Reshaping a nanobody interface on an Actinomycetes protein

The surface covered by this nanobody belongs to an unannotated protein from an Actinomycetes bacterium, possibly a single domain of it. It takes in a short helix, parts of two strands with their adjoining loops, and the C-terminal tail. All structures and binding effects here are computed, and none of these binders has been made or assayed.

Target: MQIPSVVPQATLVSRFPTSDMDLAFVVPEEVSAESVRATILQATPTDQQSGWVAAQVELFDVFRSEQLGLGLKSLAFSLRFQAFDRTLTDEEVTEVRLKIIDAVEQQHRGHLRS

Starting nanobody: QVQLVETGGGSVQAGDSLTLSCAASERISNLYDLGWYRQVPGKEREPVAALRVDDDTTNYADSVEGRFTISRDNAKNTMYLRMSSLKPEDTAVYYCAALRSTGSGSLYDYWGQGTQVTVSS

Residues are numbered sequentially along each chain, without an antibody numbering scheme. Each step mutates the baseline, the best design so far.

Step 1 combines Y32M, R52M, S101T and G105R. In the binder, Y32 lies against target L72, R109 and H111, and R52 forms a salt bridge with target E30. S101 hydrogen-bonds to target H111, and G105 pairs its backbone with target L112. The variant is predicted to bind far worse. It has no reliable docked position, and the loss cannot be assigned to any one mutation.

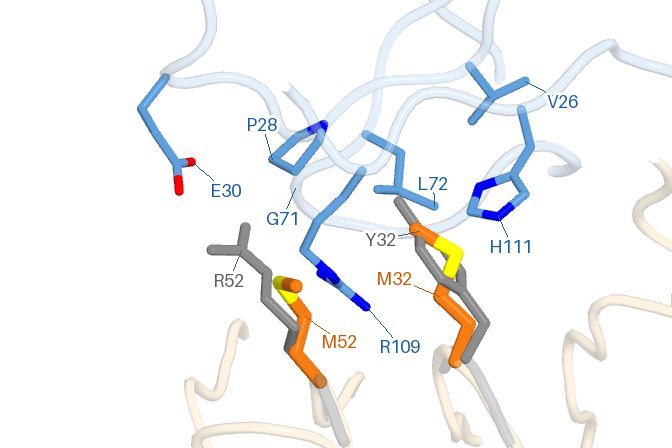
Y32M and R52M overlaid on the earlier pose near target E30, R109 and H111, with old side chains gray, new ones orange and target residues blue. Here and below, any dashes link polar atoms that lie close in one sampled model; the text goes by what most predictions agree on, which may be fewer bonds.

Step 2 makes S101K alone, replacing the small CDR3 serine that bonds to target H111. Computed binding goes down sharply, and no convincing complex forms. A long, charged lysine probably fits poorly so close to the histidine ring.

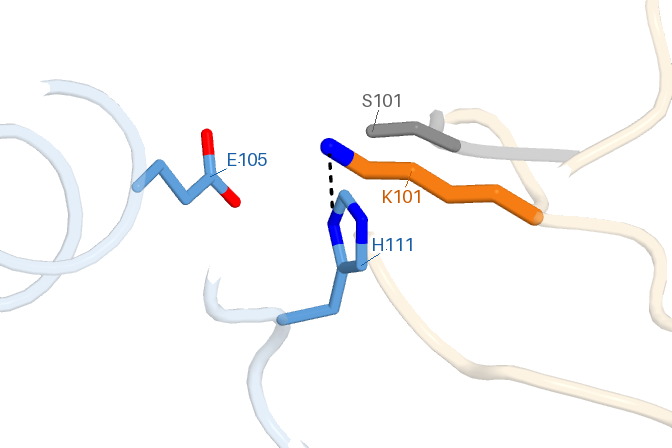
S101K beside target E105 and H111.

In step 3, R52S replaces the CDR2 arginine that pairs with target E30 and rests on target P28 and R109. This is expected to hurt greatly. The binder's placement becomes uncertain, plausibly because serine is too short to reach across to the target.

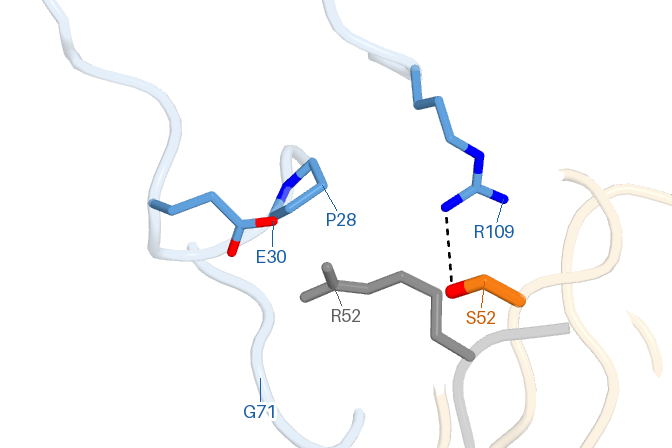
R52S with target P28, E30, G71 and R109.

Step 4 changes CDR3 through L99V, S106D, L107N and Y108I. Binder L99 and S106 only graze the target, and Y108 leans on target S114. L107 contacts target V26 and H111 while its backbone bonds to target L112 and S114. The design ranks far worse, with no dependable pose. Putting polar asparagine in the leucine's hydrophobic seat is a possible cause, though it is not isolated.

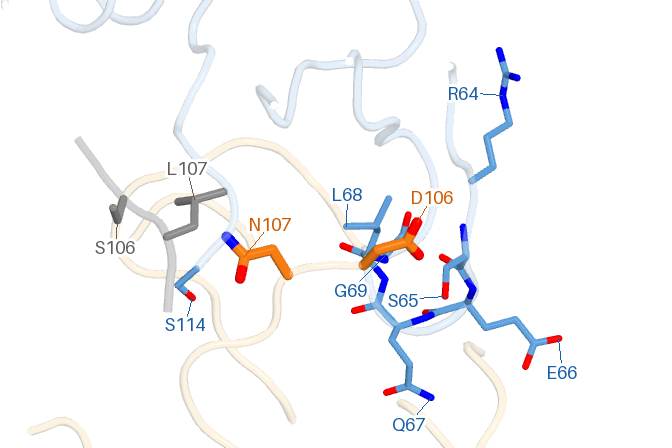
L107N and S106D overlaid on the earlier pose, with target R64 through G69 and S114.

Step 5 pairs S106R with Y108D, at the serine that brushes target L112 and the tyrosine that leans on target S114. The result is predicted to bind better, and both mutations enter the baseline. R106 now lies along target L112 and S114, while D108 hydrogen-bonds to S114. Either gain may outweigh the cost of bringing R106 near the like charge of target R97.

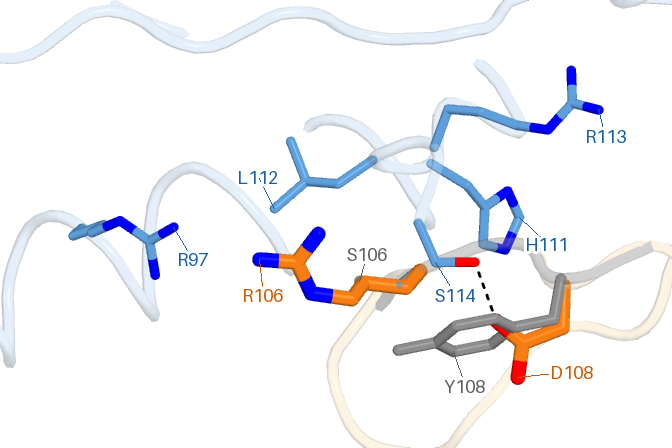
S106R and Y108D with target R97, L112 and S114.

Step 6 introduces D33Y, L34M, N59L and S101V. Binder D33 scarcely reaches target L70 and L72, L34 has no consistent contact, N59 touches target L70, and S101 bonds to target H111. Computed binding goes up, and all four are kept. Y33 covers target G69 and L72 and hydrogen-bonds to the L70 backbone, while L59 meets target L70 and G71. V101 rests on H111 without the hydrogen bond, and M34 stays out of contact. Better coverage of the leucine-rich loop is a likely reason, but the credit belongs to the group.

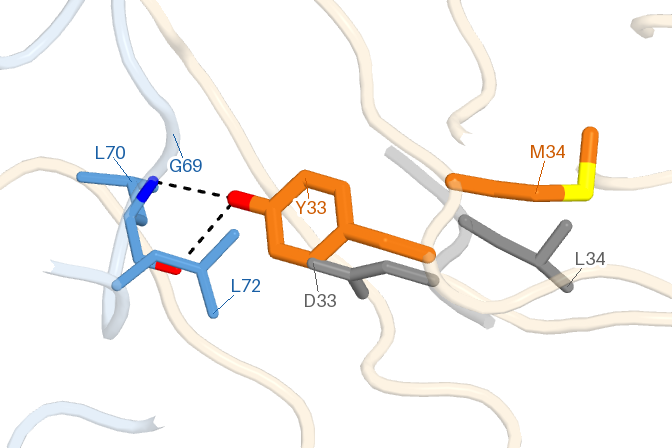
D33Y and L34M near target G69, L70 and L72.

Step 7 tries Y33N and L59N, replacing two binder side chains that lie over target G69 through L72. The ranking is about the same, so the baseline stands. N33 retains contact with L72 and N59 with L70, which may be sufficient. Evidently neither the tyrosine nor the leucine is indispensable here.

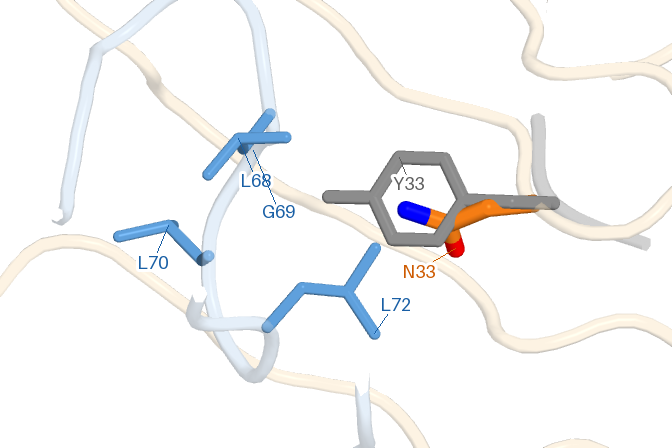
Y33N with target L68, G69, L70 and L72.

In step 8, D109H replaces the binder aspartate that forms a salt bridge with target R113. Predicted binding is essentially unchanged, and the mutation is not kept. The histidine only skims target Q67 and L68. The lost bridge may be worth little, as is common where water competes for both charges.

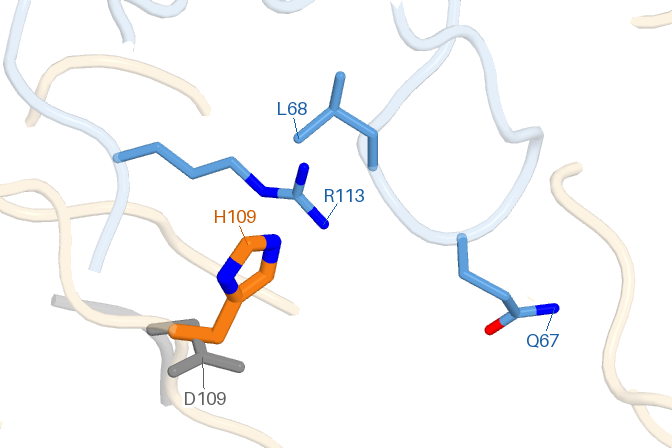
D109H with target Q67, L68 and R113.

Step 9 combines L59G and L107Y. Binder L59 sits on target L70 and G71, and L107 on target V26 and H111. The variant is expected to be a much weaker binder, and it finds no trustworthy pose. Glycine removes a side chain at one site and tyrosine adds bulk at the other, so either could be responsible.

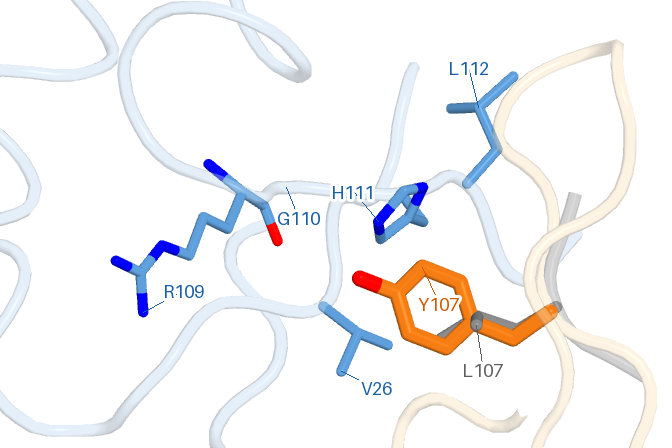
L107Y overlaid on the earlier pose, near target V26, H111 and L112.

Step 10 makes V101K and D109I, where the binder's valine touches target H111 and its aspartate pairs with target R113. It ranks far worse, and the complex is poorly defined. Lysine is the likelier cause, since it was damaging alone in step 2 and the salt bridge proved dispensable in step 8.

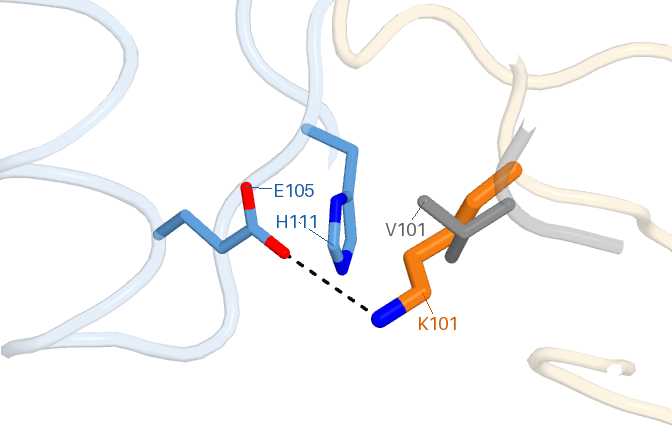
V101K beside target E105 and H111.

Step 11 brings T57R and L99M. Binder T57 makes no lasting contact, and L99 lies just within reach of target L72 and R113. The pair is expected to help and joins the baseline. M99 settles against L72, while R57 makes glancing contact with target E30. Flexible methionine may fill a gap beside the leucine and arginine may benefit from the nearby acid, but their effects are not separated.

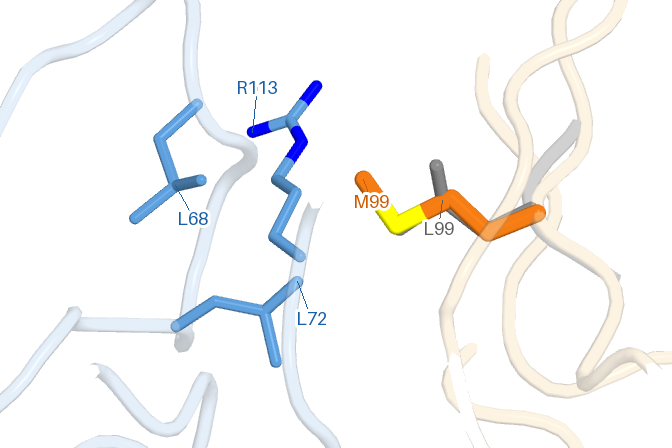
L99M with target L68, L72 and R113.

Step 12 applies Y33N, L59N, V101S and R106S. Binder Y33 and L59 cover the loop around target L70, V101 meets target H111, and R106 lies on target L112. Computed binding goes down. S101 regains its hydrogen bond, but S106 hardly reaches the tail and N33 hardly reaches target L72. The asparagines were tolerated on an earlier baseline, which casts suspicion on the serines, although several small packing losses may simply add up.

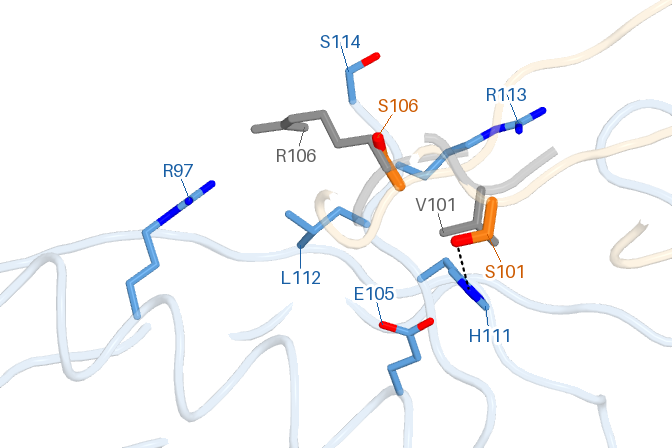
R106S and V101S with target R97, H111 and L112.

Step 13 pairs R52H with D55R. Binder R52 bridges to target E30 and bonds to the target G71 backbone, while D55 sits near the like charge of E30. The design ranks about level, and the baseline stays. H52 packs against target G71 and L72 and bonds to the L70 backbone, while R55 comes near the like charge of target R109. Unlike the serine of step 3, histidine seems large enough to make substitute contacts.

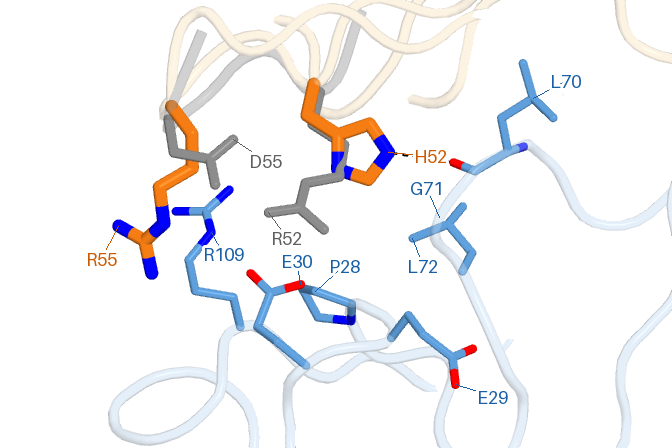
R52H and D55R with target E30, L70, G71, L72 and R109.

Step 14 makes Y32S, D55H, V101K and R106F. Binder Y32 lies against target R109 and H111, D55 is near target E30, V101 touches H111, and R106 touches target L112. The variant is predicted to bind far worse and cannot be placed with confidence. Lysine at 101 could account for this, so little is learned about the other mutations.

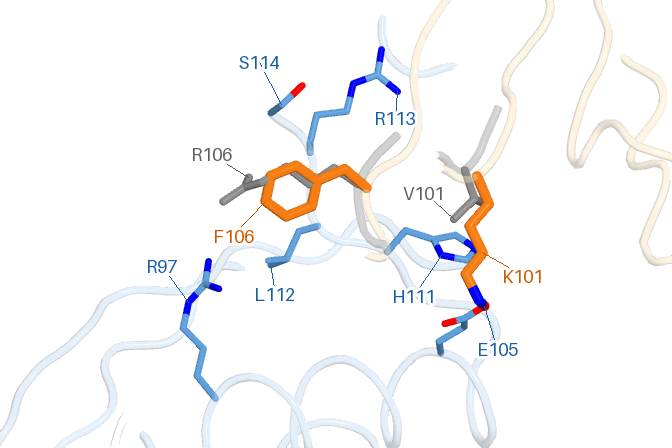
R106F and V101K with target R97, E105, H111 and L112.

Step 15 makes the conservative mutations R106K and D109E, at the binder residues that meet target L112 and R113 respectively. Computed binding holds steady, and neither is adopted. K106 still rests on L112, whereas E109 loses the salt bridge and only brushes target Q67. Lysine's long aliphatic stem probably serves as well as arginine's.

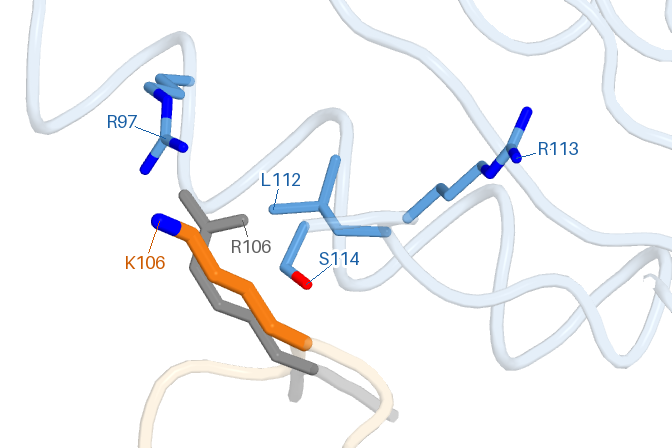
R106K with target R97, L112, R113 and S114.

Step 16 combines R106M and L107Y, at neighbors that contact target L112 and target V26 and H111 respectively. It ranks far worse. Yet M106 keeps its hold on L112, and Y107 adds contacts with target L112 through S114. Elsewhere, binder R45, R52 and L59 lose contacts with target Q67 and G71. The tyrosine, also present in step 9, may pull the binder out of alignment, but it is never tested alone.

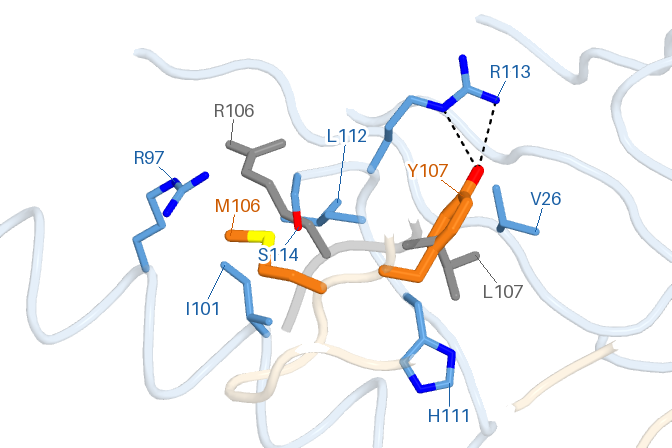
L107Y and R106M with target V26, R97 and H111 through S114.

Step 17 tries R106E and D109T. Binder R106 lies on target L112 near target R97, and D109 pairs with target R113. No appreciable change in binding is predicted, so the baseline remains. E106 packs against target L112 and S114, and T109 has no steady partner. That a charge reversal is tolerated suggests reach matters more than charge at 106.

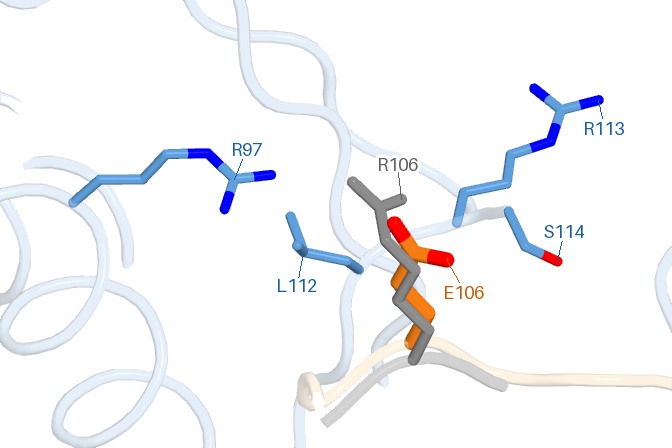
R106E with target R97, L112, R113 and S114.

In step 18, D54I replaces a CDR2 aspartate that both touches target R109 and forms a salt bridge with it. The design is expected to be a stronger binder and becomes the baseline. I54 keeps the packing without the bridge, while binder Y33 gains contact with target L70 and binder G105 a backbone hydrogen bond to target H111. Arginine has a substantial hydrocarbon stem, and covering it with isoleucine may be worth more than pairing with its charge.

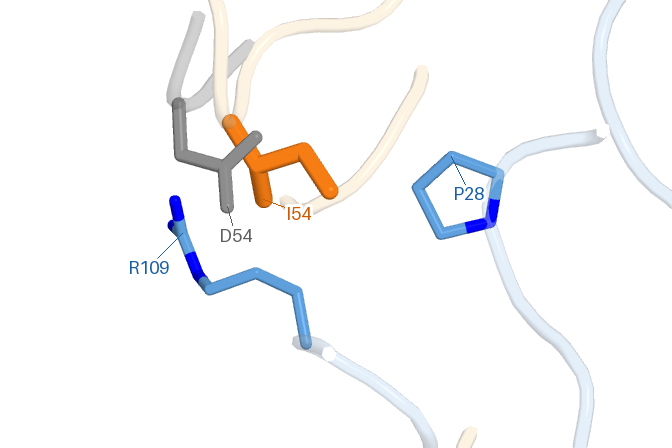
D54I beside target P28 and R109.

The best design overall carries D33Y, L34M, D54I, T57R, N59L, L99M, S101V, S106R and Y108D. It ranks far better than the start, and its modelled interface is a confident one, in which binder R57 joins R52 in a salt bridge to target E30.

Final nanobody: QVQLVETGGGSVQAGDSLTLSCAASERISNLYYMGWYRQVPGKEREPVAALRVIDDRTLYADSVEGRFTISRDNAKNTMYLRMSSLKPEDTAVYYCAAMRVTGSGRLDDYWGQGTQVTVSS

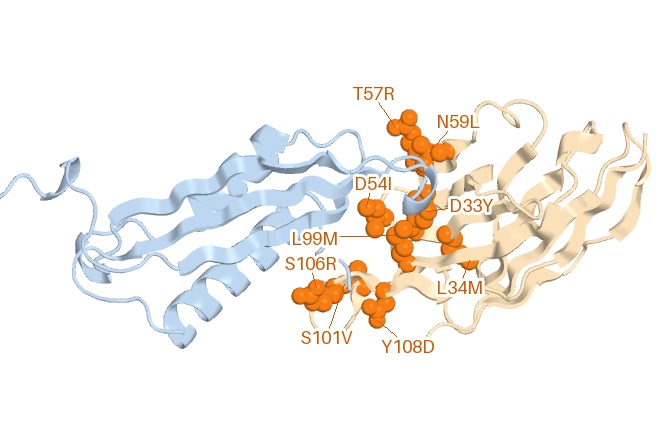
The final complex, with the target pale blue, the binder pale orange and side chains that differ from the start as orange spheres.

The predictions favor a binder that holds both the target's tail and the loop around target L70. At the tail, they favor leucine at binder 107, seated on target V26 and H111 with its backbone paired to L112 and S114. Position 101 suits a small residue such as valine or serine. Position 106 seems to need enough length to reach L112, with either charge, and aspartate at 108 offers S114 a hydrogen bond. Binder Y32, against target R109 and H111, is present in every improved design.

Around target L70 and L72, the favored design uses Y33, L59 and M99, although asparagine can be tolerated at 33 and 59. Position 52 calls for a sizable hydrogen-bonding side chain, arginine or possibly histidine, and arginine at 57 complements target E30. At 54, isoleucine is preferred to aspartate against target R109, and the salt bridge from binder 109 appears optional.

The clearest things to avoid are lysine at binder 101 and serine at 52. Tyrosine or asparagine at 107 also looks risky, though that evidence comes only from combined mutations.